The target is a DUF874 family protein from Helicobacter pylori.

Target sequence: EANKSGIELEQERQKTEQERQKTNKSEIELEQERQKTNKSGIELANSQIKAEQERQKTEQEKQKANKSAIELEQQKQKTINTQRDLIKEQKDFIKETEQNCQEKHGQLFIKKARIKTGITTGIAIEVEAEC

Starting minibinder: GKKHYKAPLDIPNEIFEILIYNLRKMKASGSGDIDDLKESLKALKKIKKQVKKNKKEFEDEEDYDEEILEEFEELIEMIDEAIEIAKEIINQ

A model of the two together, with the target as the first chain:
Amino acid sequence: EANKSGIELEQERQKTEQERQKTNKSEIELEQERQKTNKSGIELANSQIKAEQERQKTEQEKQKANKSAIELEQQKQKTINTQRDLIKEQKDFIKETEQNCQEKHGQLFIKKARIKTGITTGIAIEVEAEC
Amino acid sequence: GKKHYKAPLDIPNEIFEILIYNLRKMKASGSGDIDDLKESLKALKKIKKQVKKNKKEFEDEEDYDEEILEEFEELIEMIDEAIEIAKEIINQ
Repeated sequence: EANKSGIELEQERQKTEQERQKTNKSEIELEQERQKTNKSGIELANSQIKAEQERQKTEQEKQKANKSAIELEQQKQKTINTQRDLIKEQKDFIKETEQNCQEKHGQLFIKKARIKTGITTGIAIEVEAEC
Repeated sequence: GKKHYKAPLDIPNEIFEILIYNLRKMKASGSGDIDDLKESLKALKKIKKQVKKNKKEFEDEEDYDEEILEEFEELIEMIDEAIEIAKEIINQ
């Protein structure tokens, strides 16, 4: 027919349109995949920020623990110094008591020798003597 | 790390030296208050038990120091000497 050329031309138009639709679909799919990749990159960045925030929190907790350990050691030193002073007083008391008793030509009797423990004073000796 | 291995040295050996000195004088004179001494013996045994516990904790750490271990042992020996003298006075 005279329209056989027209039928073939219309078939070529349909084929071209189908290929154009496939190309458009492929372009949409590529853009959707780029959006997925961008979203995954944002999620990774957010995860890295969260991980860094947790690292900073852990470091702050470590510094707080270190400060508490230093304060405990300072209190321990204060207790040791107090106990050293008490020991010196006890040594001086014993010496003075022995010396005074000897000067009187008496005999020293130790009546009590007791260990005492206290929360704030630590360990001390309590001595009771007679001449 | 932890430096509490010096914790047995928070109880200075000098306090036990003073105690031992006075216990020996008490024994020589025969003059001690036995009920008071029984209470002191209980306290000494409690202190010894705590020192032994601290020593074991120190021994269980990888980086133990032999000089500190000797200090633990010296402290325990002094506590044992005090305990022995107290028992002798109680039983005389």

All structures and binding outcomes here are predictions, with no measured affinities behind them.

## Mutant 1: I47L

Q: I47, in the binder's second helix, rests against the target's I115 and I123. What does I47L do?

A: It is predicted to destabilize the complex greatly, and no reliable binding arrangement emerges. Leucine is just as hydrophobic as isoleucine but branches farther from the backbone, so this spot may depend on shape. The starting design stays.

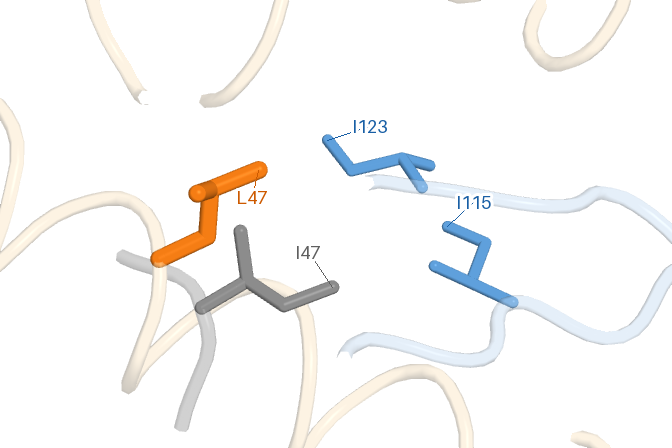
I47L beside the target's I115 and I123, with the old side chain gray, the new one orange and target residues blue. Dashes in these pictures mark polar contacts in a single prediction; a bond that most other predictions lack is treated as absent in the text.

## Mutant 2: M26L

Q: M26, in the binder's first helix, lies against the target's I110 and K112. How does M26L fare?

A: The swap is computed to be highly unfavorable, leaving the binder's placement uncertain. Methionine is long, slender and flexible, and a branched side chain may fit less easily against this strand. M26 is retained.

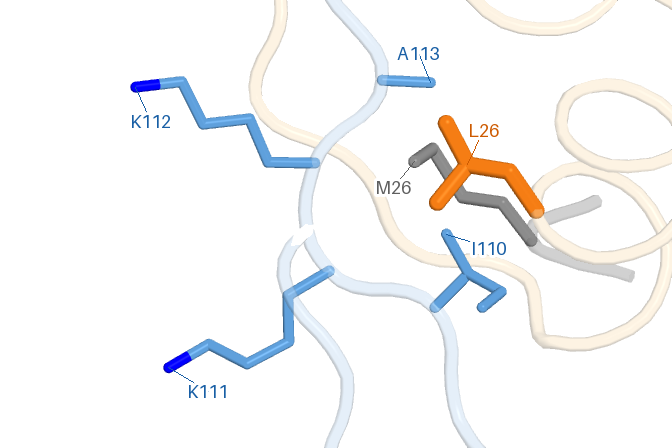
M26L with the target's I110, K111, K112 and A113.

## Mutant 3: D10R

Q: The binder's D10, early in the first helix, contacts the target's I80. What follows from reversing its charge with D10R?

A: This mutant is predicted to destabilize the complex and is dropped. It has no trustworthy bound structure to explain why, though arginine might be repelled by the target's K76 and R84, on the same helix as I80.

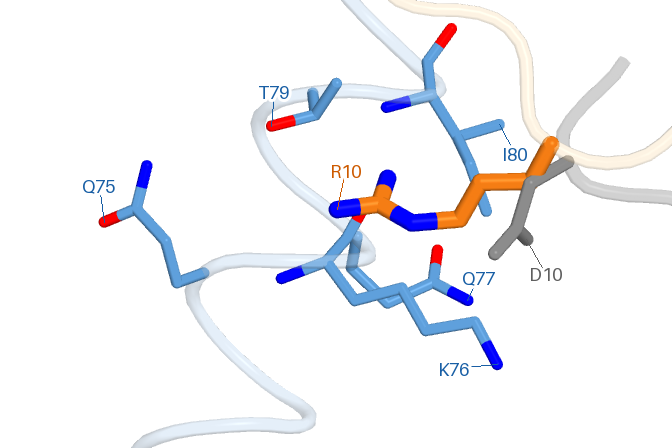
D10R laid onto the earlier design's pose, with target residues Q75, K76, Q77, T79 and I80.

## Mutant 4: L19K

Q: L19, midway along the binder's first helix, meets the target's A113 and I125. What is the effect of L19K?

A: A large destabilization is predicted, with no dependable docking, so leucine stays. Lysine would probably have to bury its charge among nonpolar side chains, shedding water at a high cost.

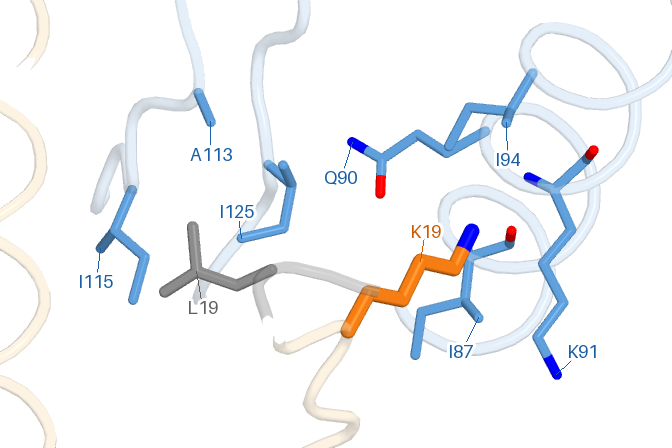
L19K laid onto the earlier design's pose, among target residues including A113, I115 and I125.

## Mutant 5: I15K/S29E

Q: The binder's I15 covers the target's I123, A124 and I125, while S29, at the end of the same helix, only grazes the target's F109. What happens with I15K/S29E?

A: The pair is computed to be very unfavorable and is discarded, with no clear binding mode. A charge on the hydrophobic patch beneath position 15 is the likelier cause, but the swaps are not tested separately.

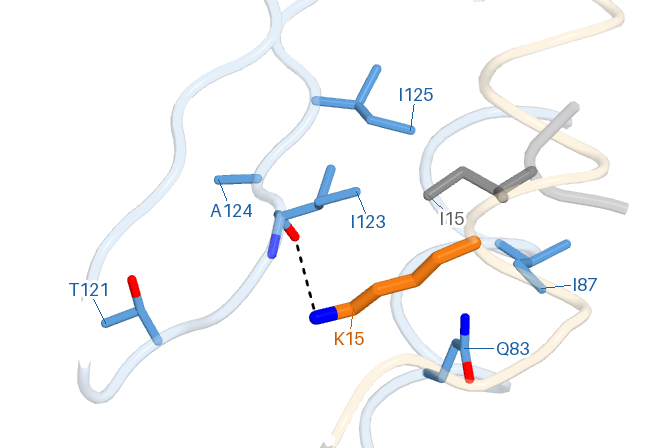
I15K with target residues including I87, I123, A124 and I125.

## Mutant 6: E14L/M26F

Q: In the binder's first helix, E14 touches the target's I87 and forms a salt bridge with its K91, while M26 meets its I110 and K112. How does E14L/M26F compare with the best design so far?

A: It is predicted to destabilize the complex severely, and the binder cannot be placed with confidence. Leucine cannot make the salt bridge, and a rigid ring may fit poorly where methionine lay. Either could be responsible, and neither is kept.

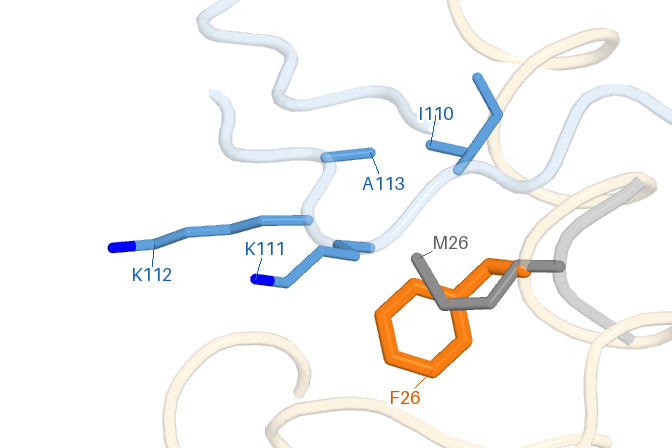
M26F beside the target's strand from I110 to A113.

## Mutant 7: P8Q

Q: P8, near the start of the binder's first helix, has no lasting contact with the target. What does P8Q do?

A: It is predicted to stabilize the complex, giving a new best design so far. Q8 has no lasting contact either, but the binder's I11 moves from the target's I123 to its Q83, R84 and I87. The binder's P12 loses touch with the target's I87. The benefit seems indirect: removing proline's backbone constraint may let this end of the helix settle differently.

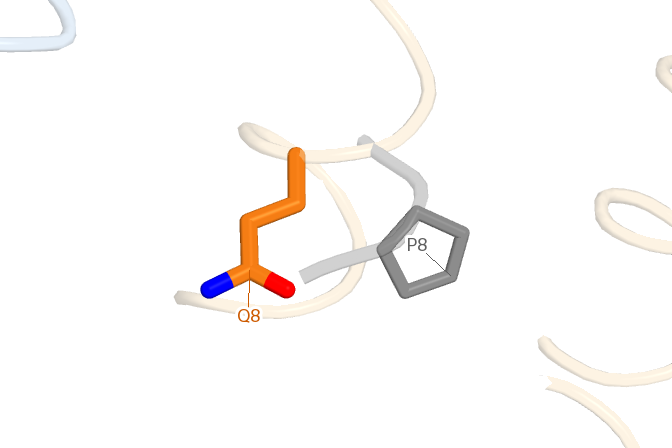
P8Q, with the old binder laid onto the new pose and no target residue close enough to draw.

## Mutant 8: N22L

Q: N22, in the binder's first helix, touches the target's V127. What comes of adding N22L?

A: This swap is computed to be favorable and joins P8Q in the best design so far. L22 keeps the contact with the target's V127 and also reaches its I94, I110 and A113. A polar amide was probably a poor match for this nonpolar hollow between helix and strands, which leucine can fill.

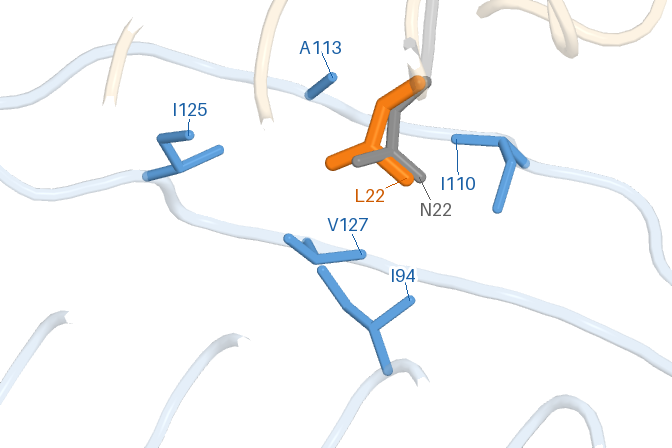
N22L among the target's I94, I110, A113, I125 and V127.

## Mutant 9: F16Y/L19I

Q: On the binder's first helix, F16 leans on the target's I115, and L19 on its A113 and I125. How does F16Y/L19I turn out?

A: The result is computed to be unfavorable, and both swaps are set aside. Y16 shifts to the target's I123, while I19 keeps its I125 but trades A113 for I115. The added hydroxyl may suit this oily surface poorly, or isoleucine, branched close to the backbone, may alter how the helix sits.

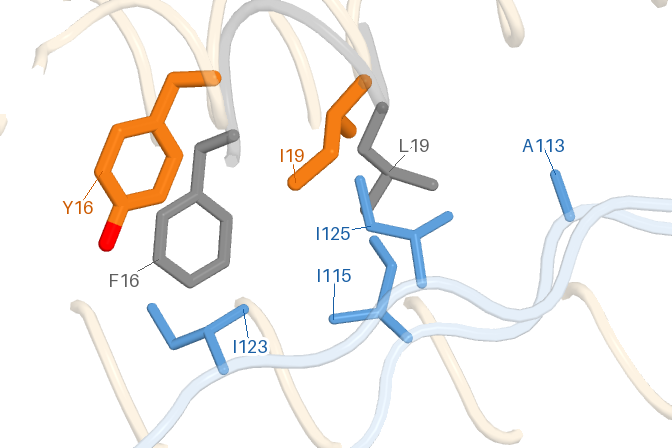
F16Y/L19I with the target's A113, I115, I123 and I125.

## Mutant 10: L23P

Q: L23, within the binder's first helix, only brushes the target's A113. What is the outcome of L23P?

A: Proline here is predicted to destabilize the complex sharply, with no credible bound arrangement, so L23 remains. Proline cannot donate a backbone hydrogen bond, and it probably distorts the helix that carries much of the interface.

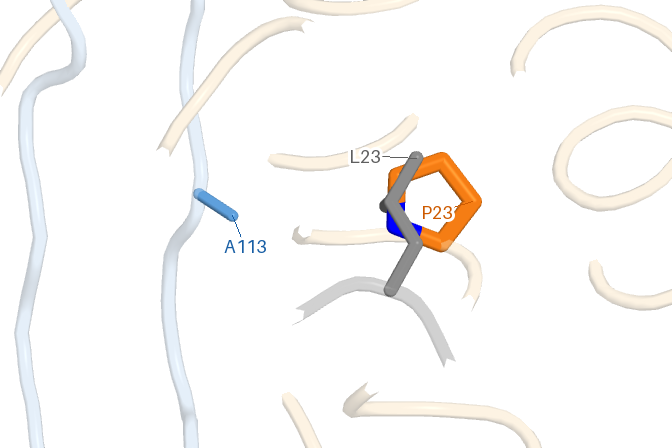
L23P laid onto the earlier design's pose, near the target's A113.

## Mutant 11: Y21Q

Q: Y21, in the binder's first helix, lies against the target's E98 and hydrogen-bonds to it. What does Y21Q change?

A: The swap is computed to be about neutral and is not carried forward. Q21 makes no persistent contact, but the binder's K25 forms a salt bridge with the target's E98. That may compensate, or the tyrosine's contact may simply be worth little.

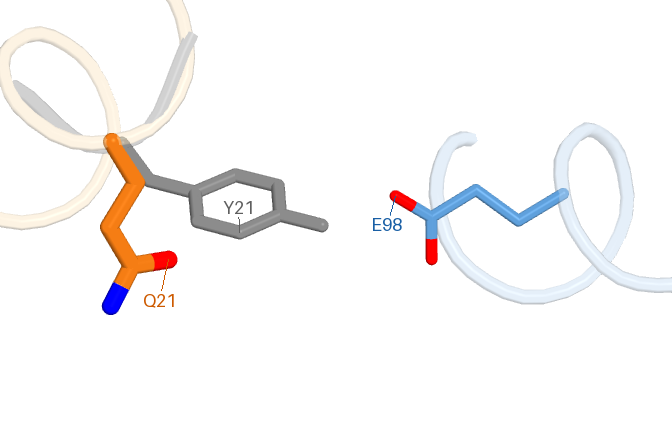
Y21Q near the target's E98.

## Mutant 12: D10E/L19I

Q: In the best design so far, the binder's D10 no longer has a regular target partner, and its L19 contacts the target's A113 and I125. What about D10E/L19I?

A: Together they are predicted to destabilize the complex and are dropped, even though E10 gains a salt bridge with the target's R84. I19 again trades the target's A113 for I115, and the binder's I47 loses its hold on that I115. Both mutants containing L19I fare worse, which casts suspicion on that swap without isolating it.

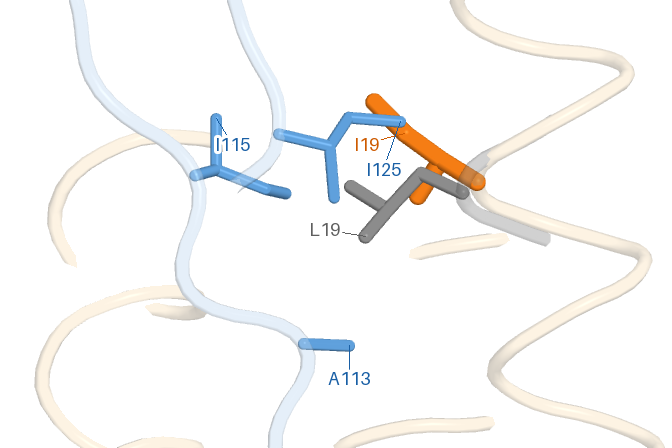
L19I with the target's A113, I115 and I125.

## Mutant 13: I18L/D36E

Q: The binder's I18, in the first helix, touches the target's K91 and I125. Its D36, in the second, contacts the target's K112 and R114, with a salt bridge to the latter. How does I18L/D36E fare?

A: Predicted stability is essentially unchanged, so the best design so far stands. L18 adds contacts with the target's I87 and Q90, and E36 preserves the salt bridge. Elsewhere the binder loses contacts at H4, L19 and Y21, so gains and losses may cancel.

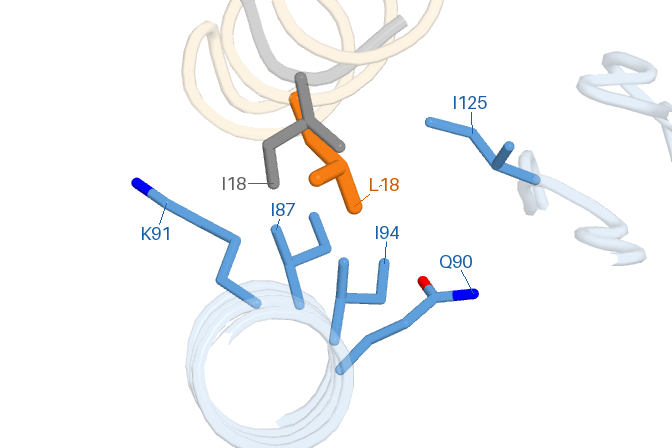
I18L among the target's I87, Q90, K91, I94 and I125.

## Mutant 14: E14D/I15D

Q: The binder's E14 touches the target's I87 and pairs with its K91, while neighboring I15 now sits against the target's I87, I123 and I125. What results from E14D/I15D?

A: This combination is computed to be unfavorable and is not kept. The binder shifts position, D14 holds no target partner, and D15 only skims the target's I87. Aspartate may be too short for the salt bridge at 14 and too polar for the patch at 15, though their shares cannot be separated.

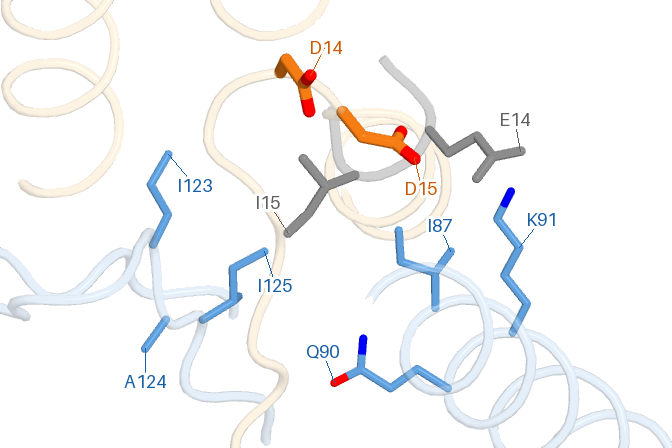
E14D/I15D with target residues including I87, K91, I123 and I125.

## Mutant 15: I18F/V51A

Q: The binder's I18 meets the target's K91 and I125, whereas its V51, in the second helix, has no stable target contact. What does I18F/V51A do?

A: The mutant is predicted to stabilize the complex and becomes the best design so far. F18 lies along the target's I87, Q90 and K91, while A51 stays off the interface. The broad ring may cover the target's helix better. However, leucine reached these same residues with no net gain, and V51A could contribute through the binder's own packing.

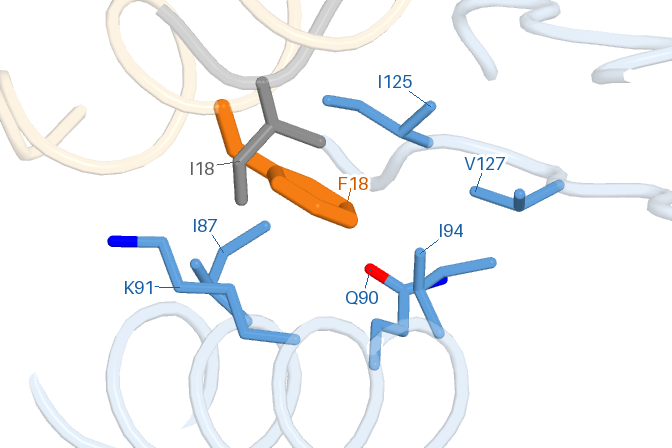
I18F with target residues including I87, Q90, K91 and I94.

## Mutant 16: S40F

Q: S40, in the binder's second helix, touches the target's I115 and hydrogen-bonds to the backbone of its A113 and I115. What is the effect of S40F?

A: It is computed to be strongly unfavorable, and serine stays. F40 contacts the target's A113, R114 and I115 but cannot make those hydrogen bonds, and the binder's L22 loses contact with A113. The ring probably leaves the strand's backbone without a polar partner and crowds a tight space.

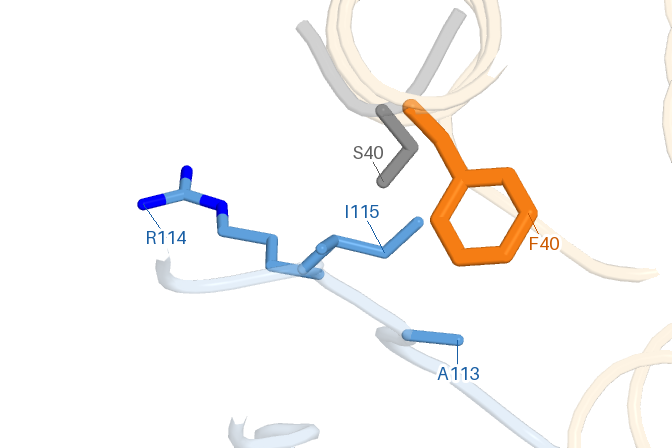
S40F beside the target's A113, R114 and I115.

## Mutant 17: P12N/S31T

Q: The binder's P12, in the first helix, contacts the target's I80, Q83 and R84. Its S31, in the loop between the helices, touches the target's F109 and hydrogen-bonds to the backbone of its I110. How does P12N/S31T compare?

A: The pair is predicted to stabilize the complex, and both swaps are kept. N12 hydrogen-bonds to the target's Q83, and T31 retains serine's contacts. The binder's Q8 now also bonds to the target's Q83 and rests on its I80. These polar links may explain the gain, though neither swap is tested alone.

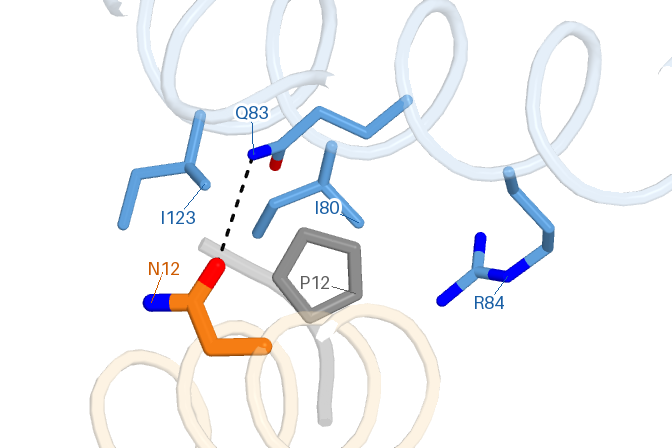
P12N with the target's I80, Q83, R84 and I123.

## What the target wants

The best design overall carries P8Q/P12N/I18F/N22L/S31T/V51A. It is computed to be far more favorable than the start, with a confidently modelled interface.

Final minibinder: GKKHYKAQLDINNEIFEFLIYLLRKMKASGTGDIDDLKESLKALKKIKKQAKKNKKEFEDEEDYDEEILEEFEELIEMIDEAIEIAKEIINQ

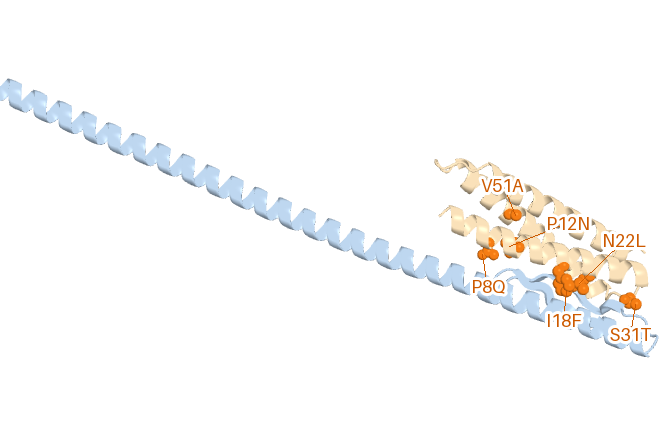
The whole final complex, with the target pale blue, the binder pale orange and side chains that differ from the start as orange spheres.

The predictions favor a hydrophobic core from binder positions 15, 16, 18, 19, 22, 26, 44 and 47, covering the target's I87, I94, I110, A113, I115, I123, I125 and V127. Shape appears to matter as much as hydrophobicity: the preferred design has isoleucine at 15 and 47, leucine at 19 and 22, phenylalanine at 18 and slender methionine at 26.

Around that core, the models favor small hydroxyl side chains at binder positions 31 and 40 to bond with the target's backbone, and amides at 8 and 12 to meet its Q83. Acidic residues at binder positions 14 and 36 face the target's K91, and its K112 and R114, respectively. The binder's Y21 appears replaceable.

The predictions argue against charges at binder positions 15 and 19, arginine at 10, leucine at 26 or 47, a bulky ring at 40, and proline in the first helix, above all at 23.